# Nanobody substitutions against an HTH arsR-type domain-containing protein

Target, an HTH arsR-type domain-containing protein from the Terrabacteria group: MHKKEASELFKVLGNEDRVKIMKMLYNRGNLTFSELLQIIGCDNAELANSLNILIGVDLVSYDGNEYSCNKDHLNELLSFIVTPCGCTR

Starting nanobody, numbered sequentially along the chain: QVQLQESGGGLVQTGGSLRLSCKASGRTSDLYWMAWSRQAPGKQREFVASIYASTGSTYYSGSVKGRFTVSRDNAKETVYLQMNDLKPEDSAVYYCAAASKVSAYDNLEAYDYWGRGTQVTVSS

Structure prediction before any mutation:
């Protein structure tokens, strides 16, 4: 994962609703729009916007019915921080 | 500076298959999304399929899902569109696109680089 990509993904996750969406999809599995709406407690337009932002950077996928977390992509992002940085120089 | 070149277009019968290729050259290390779009005469350009470079995740419009497959060969800097079960409605000029932005997906306005297009014609 490149530094530019990681920076943009962390900016996207700098939002309470988007973090909550990612947490739910990661830990609870795939959810429909209606299920997410109930859990997040925002209006339809706000949820749709948050999901589109997350899909737009490939952190969430949509199969026509359910949303899912791209777990490998999210884990790669988190490992970017916890992996020793080669920037000691 | 990225240059995109499509190939593989042509004439095919209804129910047939065709494979498009898009070769990227230039400063390709900054590309995060590649996509296929199409435009039929008198219609607006529409999203067909996209692929995210680092994960290989693929996305499709509802009209092509299940029939078309986008894939990427990282070693060759080439993206493919395998088109199966072709219909007359699929007739269009197909364009390859690439985005240097991390956020693009199906938003064609986010794509910075565009190929010249290749004609696909499906006869009844």
């Amino acid at each position: 994962m490149h530094k530019k990509e990681a920076s943009e993904l962390f900016k996207v996750l700098g939002n309470e609703d988007r973090v909550k969406i990612m947490k739910m999809l990661y830990n609870r599995g795939n959810l429909t729009f209606s299920e997410l709406l109930q859990i997040i407690g925002c209006d339809n337009a706000e949820l749709a916007n948050s999901l589109n932002i997350l899909i737009g950077v490939d952190l969430v996928s949509y199969d026509g019915n359910e949303y899912s977390c791209n777990k490998d992509h999210l884990n790669e992002l988190l490992s970017f921080i916890v992996t020793p940085c080669g920037c000691t120089r | 500076q990225v240059q995109l070149q499509e190939s593989g277009g042509g004439l095919v019968q209804t129910g047939g298959s065709l494979r498009l290729s898009c070769k990227a050259s230039g400063r390709t290390s900054d590309l995060y999304w590649m996509a296929w779009s199409r435009q039929a005469p008198g219609k607006q350009r529409e999203f067909v399929a996209s692929i995210y470079a680092s994960t290989g995740s693929t996305y499709y419009s509802g009209s092509v899902k299940g029939r078309f497959t986008v894939s990427r060969d990282n070693a060759k800097e080439t993206v493919y569109l395998q088109m199966n079960d072709l219909k007359p409605e699929d007739s269009a000029v197909y364009y390859c696109a690439a985005a240097s932005k991390v956020s693009a997906y199906d938003n064609l306005e986010a794509y910075d680089y565009w190929g010249r297009g290749t004609q696909v014609t499906v006869s009844s």

All structures, and all judgments of whether binding rose, fell or held steady, came from computation rather than measurement.

## Design 1: S57D+Y105N

In the starting nanobody, the first reference, S57 in CDR2 hydrogen-bonded to target D58, and Y105 in CDR3 lay against target I55 and G56. Replacing both was expected to reduce affinity greatly, and no reliable binding mode emerged. An aspartate might repel target D58, and asparagine offers less surface than tyrosine, but the effects could not be separated.

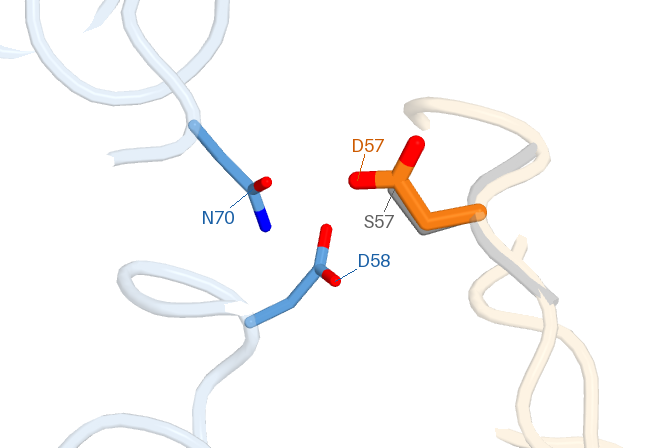
S57D on the earlier design's pose near target D58 and N70, with the old side chain gray, the new one orange and target residues blue. Each close-up shows one of several predicted models, with close polar atoms joined by dashes; the text goes by what most predictions agree on, which may be fewer bonds.

## Design 2: Y32M+W33R

Both positions are in CDR1, where Y32 touched target K4 and E5, and W33 rested on target D58. The pair was expected to enhance affinity and became the reference.

M32 lay against target E8, while R33 contacted target G56 and hydrogen-bonded to the backbone of target I55 and G56. Arginine is a good donor for backbone carbonyls, which may explain the gain, although neither substitution was tested alone. CDR2 also adjusted: binder Y52 traded target H73 for V57, binder T55 settled against target D58, and binder Y59 let go of that aspartate.

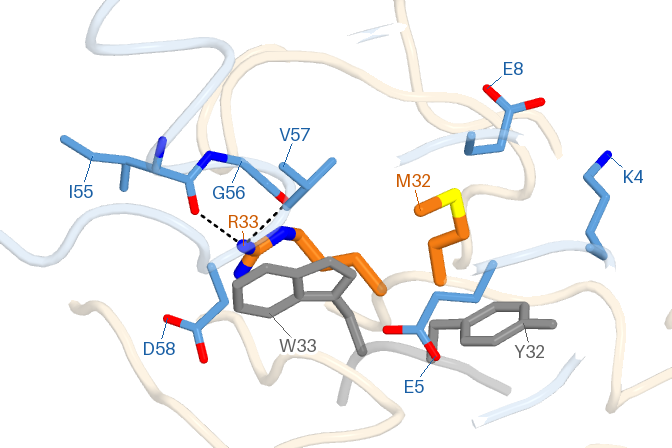
Y32M+W33R with target K4, E5, E8, I55, G56, V57 and D58.

## Design 3: D30S+S54L

D30 in CDR1 only grazed target K4, whereas S54 in CDR2 hydrogen-bonded to target E5. A large reduction in affinity was expected, and the nanobody could not be placed with confidence. Leucine cannot donate a hydrogen bond to a glutamate, making it a plausible cause, though losing the charge of D30 may have contributed.

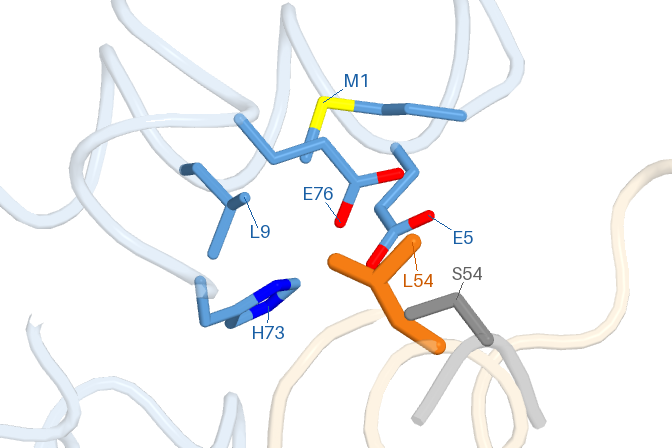
S54L on the earlier design's pose, with target M1, E5, L9, H73 and E76.

## Design 4: Y105R

In the reference, the Y105 ring leaned on target I55. Arginine here was expected to reduce affinity. It merely brushed target N52 and G56, and other contacts shifted: binder M32 moved from target E8 to E5, Y52 engaged target H73 but lost its bond to the V57 backbone, and S57 released target D58. An aromatic face probably covers the isoleucine better than a flexible, charged chain.

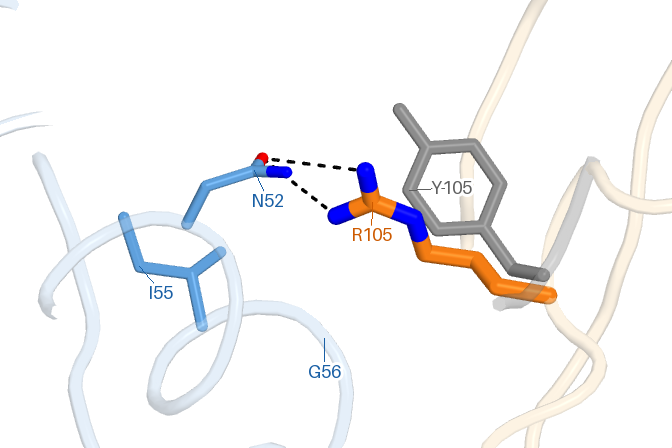
Y105R with target N52, I55 and G56, the old binder laid onto the new pose.

## Design 5: R33N

Binder R33 touched target G56 and hydrogen-bonded to the backbone there and at I55. With asparagine, affinity was expected to fall steeply, and the pose was uncertain. The amide can donate hydrogen bonds, but it presumably lacked the reach.

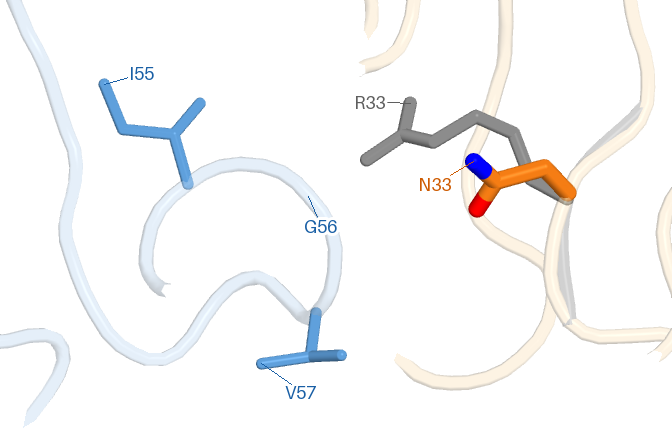
R33N on the earlier design's pose, with target I55, G56 and V57.

## Design 6: R33M

Methionine next replaced the same arginine, the partner of the target I55 and G56 backbone. This too was expected to reduce affinity, though less severely, and gave no dependable pose. Methionine retains much of the length but has no side-chain donor, suggesting that reach alone was insufficient.

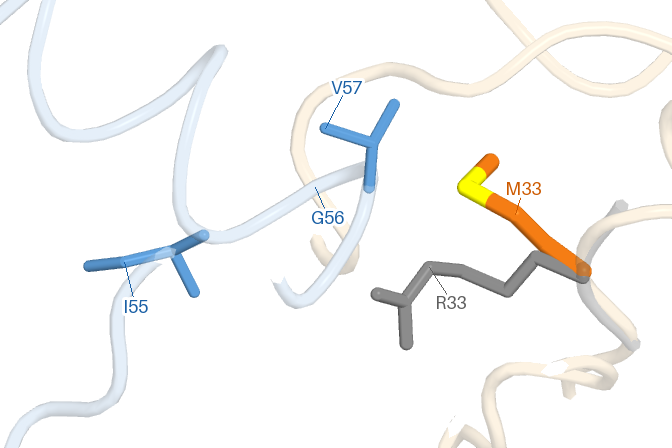
R33M on the earlier design's pose, with target I55, G56 and V57.

## Design 7: S29H

S29 in CDR1 sat against H2, near the target's N-terminus. Histidine was expected to leave affinity essentially unchanged, and the reference was kept. H29 touched the same residue, so the larger ring apparently fitted without adding anything useful.

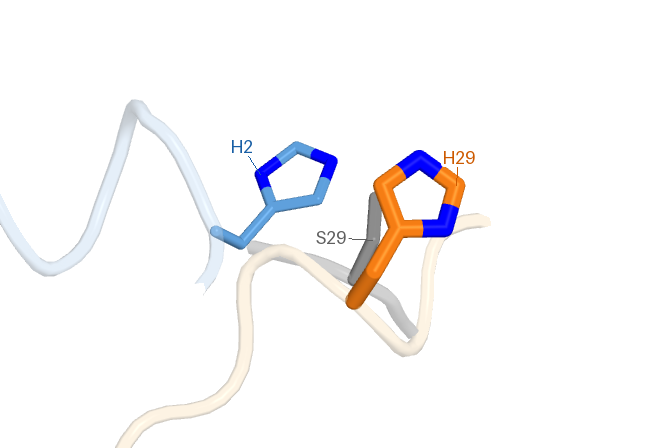
S29H beside target H2.

## Design 8: S29M

The serine facing target H2 was then changed to methionine. Affinity was expected to decline, and no clear binding mode was found. Size alone was an unlikely cause, since histidine had been tolerated. The site may prefer a polar residue, but the contacts did not settle this.

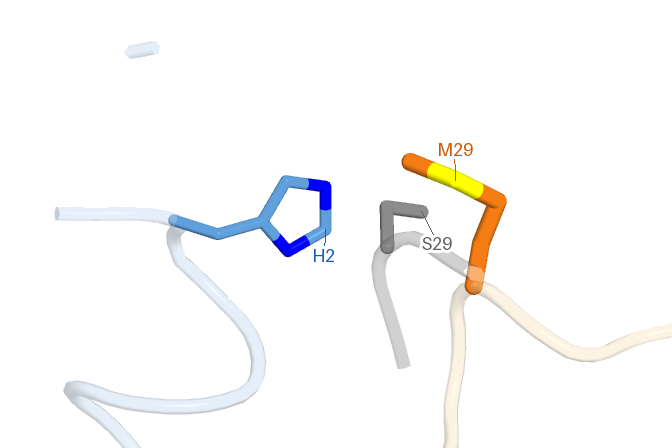
S29M beside target H2.

## Design 9: D30E+V102I

Binder D30 had a marginal contact with target K4, and V102 in CDR3 nestled against target E8, V12 and V57. Although each substitution added just one carbon, together they were expected to reduce affinity. The complex was poorly defined. Isoleucine may have crowded a patch that fitted valine closely, but D30E could also have been responsible.

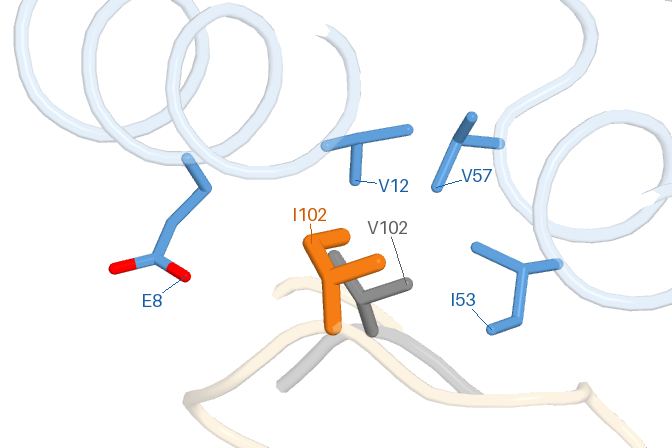
V102I with target E8, V12, I53 and V57.

## Design 10: R33W+S54R

This design restored tryptophan where R33 bonded to the target I55 and G56 backbone, and put arginine where S54 bonded to target E5. The expected loss of affinity was large, with no trustworthy pose. Both sets of polar contacts were disturbed at once, and since the starting nanobody had accommodated W33, tryptophan could not simply be blamed.

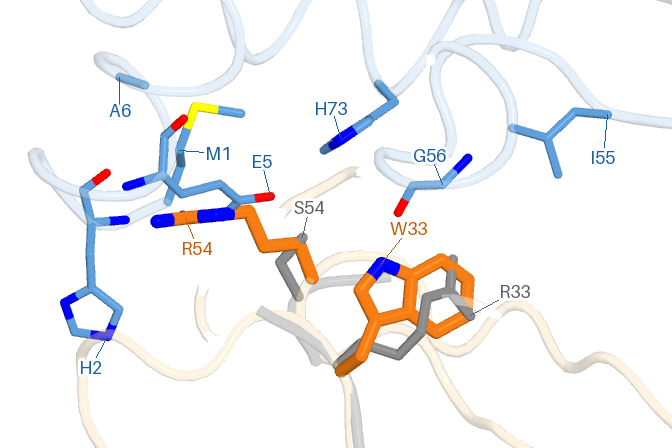
R33W+S54R on the earlier design's pose, with target M1, H2, E5, A6, I55, G56 and H73.

## Design 11: A99L

A99, near the start of CDR3, had no persistent contact with the target. Leucine was expected to enhance affinity greatly, and this design became the reference, carrying M32 and R33 with it.

L99 made no persistent target contact either, so the interface did not explain the gain. The larger hydrophobic side chain may have filled space within the nanobody and steadied CDR3 in a favorable shape.

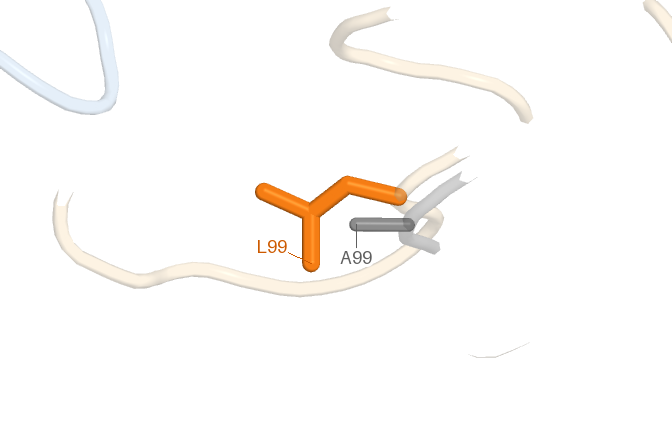
A99L, with no target residue close enough to be drawn.

## Design 12: R33G+V102P

In the new reference, R33 still bonded to the target I55 and G56 backbone, and V102 touched target V12 and V57. Changing both was expected to reduce affinity sharply, and the binding mode was unresolved. Glycine removes the arginine's donors, while proline restricts the backbone and may have bent CDR3. Either could have been enough.

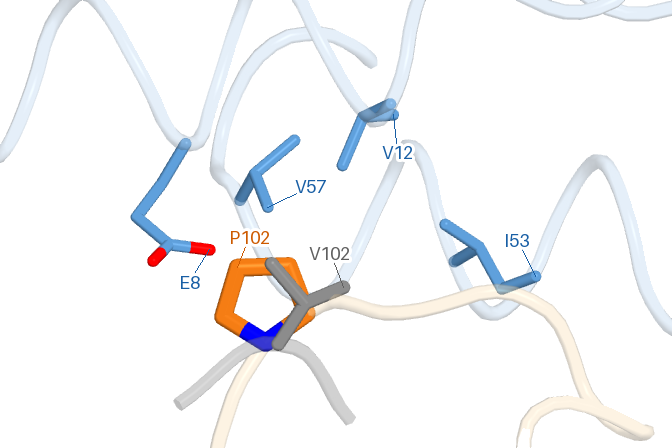
V102P with target E8, V12, I53 and V57.

## Design 13: S100F

The backbone of S100 in CDR3 had bonded to target K4 in the starting nanobody, but the residue had no lasting target contact in the reference. Phenylalanine brought a large expected drop in affinity and no convincing pose. The contacts offered no explanation, though a bulky ring might have distorted the loop. Added hydrophobic bulk thus had opposite predicted effects at neighboring positions.

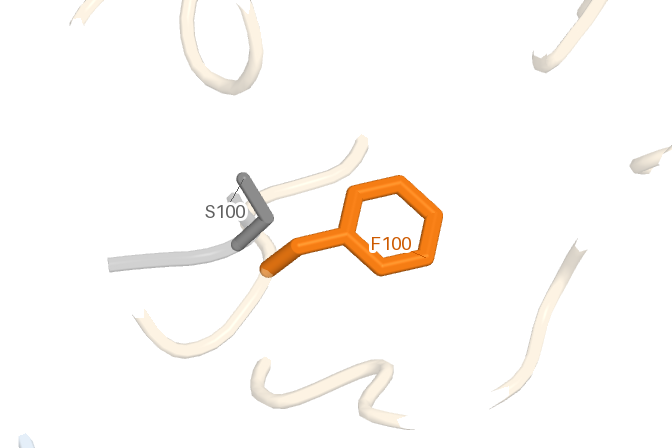
S100F on the earlier design's pose, with no target residue close enough to be drawn.

## Design 14: R33S

Serine replaced the binder arginine that bonded to the target I55 and G56 backbone. Affinity was expected to be much lower, and the nanobody's placement was doubtful. Like asparagine, serine was probably too short to bridge the gap, and having L99 did not rescue it.

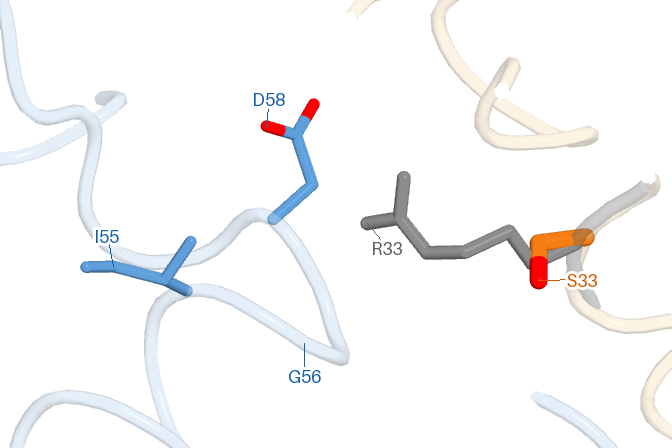
R33S on the earlier design's pose, with target I55, G56 and D58.

## Design 15: Y59F

Y59 in CDR2 lay against target I55 and hydrogen-bonded to the backbone of target Y62. Removing its hydroxyl was expected to reduce affinity substantially. F59 kept the contact with target I55 but lost the hydrogen bond. With so little else altered, that bond was the most likely source of the difference.

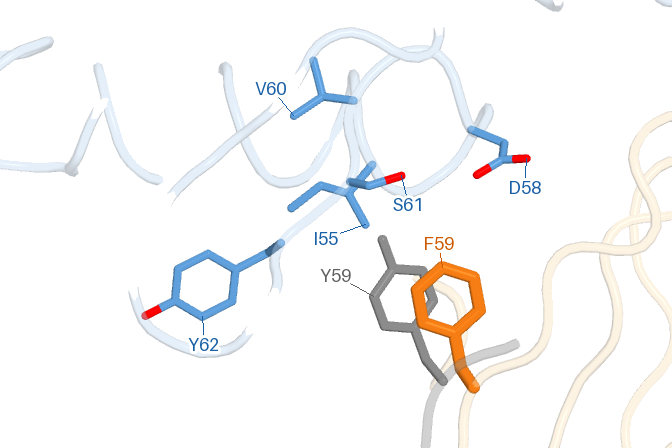
Y59F with target I55, D58, V60, S61 and Y62.

## Design 16: S54R

This time the serine that bonded to target E5 was changed to arginine on its own. A marked reduction in affinity was expected.

Yet R54 looked well engaged: it touched target M1 and E5, formed salt bridges with E5 and E76, and hydrogen-bonded to H73. These contacts did not account for the result. Exposed salt bridges may have repaid too little of the cost of desolvating and ordering a long side chain, where a small hydroxyl already served.

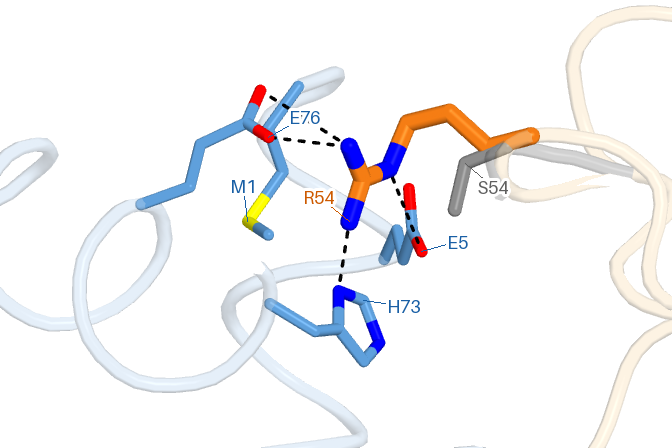
S54R with target M1, E5, H73 and E76.

## Design 17: T55H+Y59M

In CDR2, T55 hydrogen-bonded to target D58 and touched both it and H73, while Y59 contacted target I55 and bonded to the Y62 backbone. The pair was expected to reduce affinity considerably.

H55 stayed against target H73 and bonded to E76 but abandoned D58, and M59 retained only target I55. Binder V102 lost target V57 while gaining a backbone bond to E8, and binder M32 and R33 picked up target E5 and G56, respectively. Given Y59F, losing the tyrosine hydroxyl could have sufficed, so the effect of T55H remained unclear.

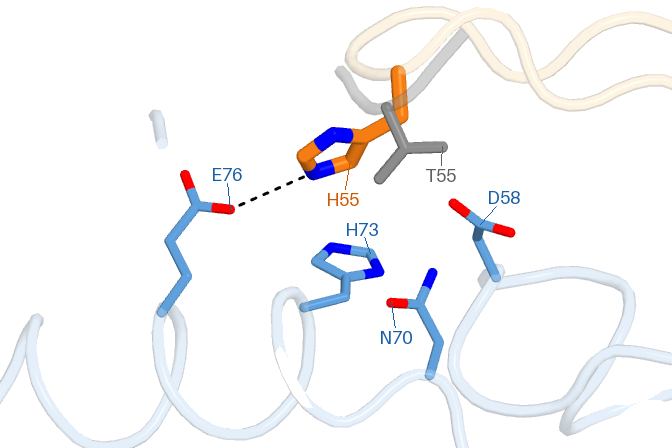
T55H with target D58, N70, H73 and E76.

## Design 18: S57L

Binder S57, hydrogen-bonded to target D58, was changed to leucine. This was expected to cost a great deal of affinity, and no secure pose was obtained. Leucine, like the aspartate tried earlier, cannot normally donate to a carboxylate, and it may also have shielded that charge from water.

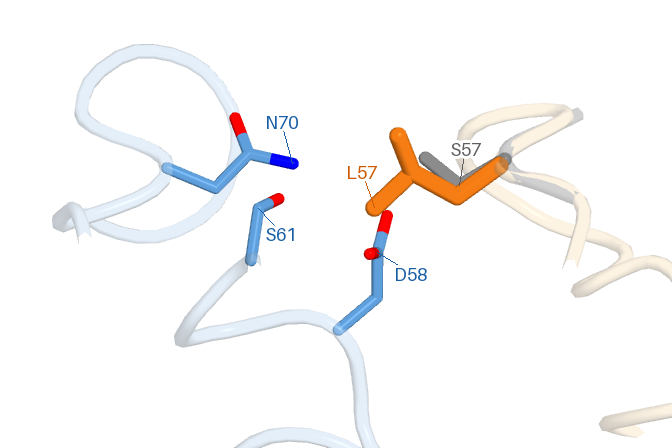
S57L on the earlier design's pose, with target D58, S61 and N70.

## Design 19: Y52S

Y52 in CDR2 lay across target E5, V57 and D58, hydrogen-bonding to E5 and the V57 backbone. With serine, a severe reduction in affinity was expected, and the pose was indeterminate. Serine retains a hydroxyl, but without the ring it probably could neither reach the same partners nor fill the space between them.

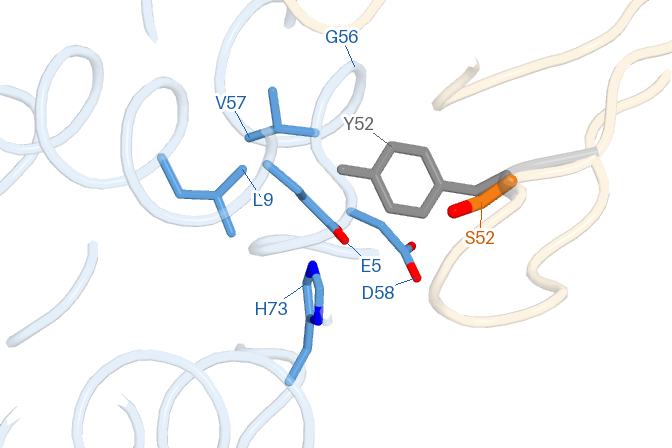
Y52S on the earlier design's pose, with target E5, L9, G56, V57, D58 and H73.

## The final design

The best overall was design 11, carrying Y32M+W33R+A99L: QVQLQESGGGLVQTGGSLRLSCKASGRTSDLMRMAWSRQAPGKQREFVASIYASTGSTYYSGSVKGRFTVSRDNAKETVYLQMNDLKPEDSAVYYCAALSKVSAYDNLEAYDYWGRGTQVTVSS

It was expected to have much higher affinity than the starting nanobody, although its modelled interface was only moderately confident.

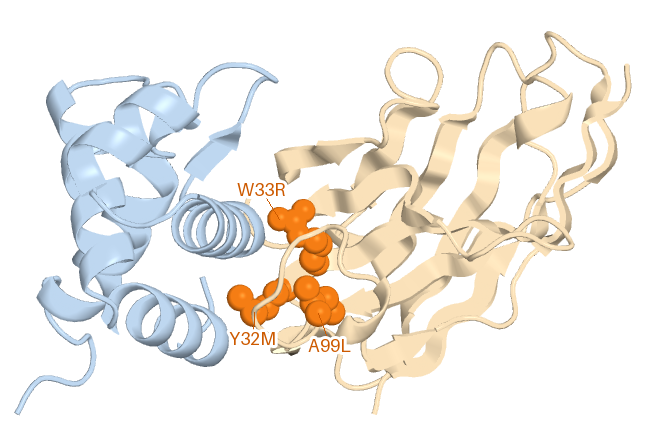
The final complex, with the target pale blue, the binder pale orange and side chains that differ from the start as orange spheres.

## What this target wants from a binder

The predictions favored small hydroxyl side chains facing the target's acidic residues: binder S54 at target E5, and binder T55 and S57 at target D58. They also favored tyrosines at binder positions 52 and 59, which combined ring contacts with hydrogen bonds to the backbone of target V57 and Y62, respectively. At binder position 33, a long donor, arginine, best suited the backbone of target I55 and G56.

The preferred nonpolar contacts were binder Y105 on target I55, V102 on target V12 and V57, and M32 on target E8, although V102 and M32 were never tested in isolation. Away from the target, leucine was strongly favored over alanine at binder position 99, while peripheral position 29 accepted serine or histidine.

The predictions argued against shortening R33 or removing its donors, shrinking Y52, deleting the Y59 hydroxyl, and placing bulky residues at binder positions 54, 57 or 100. Methionine at 29 was also disfavored. Positive charge was no general solution for this acidic surface, since arginine at binder position 54 or 105 lowered predicted affinity, even where it formed salt bridges.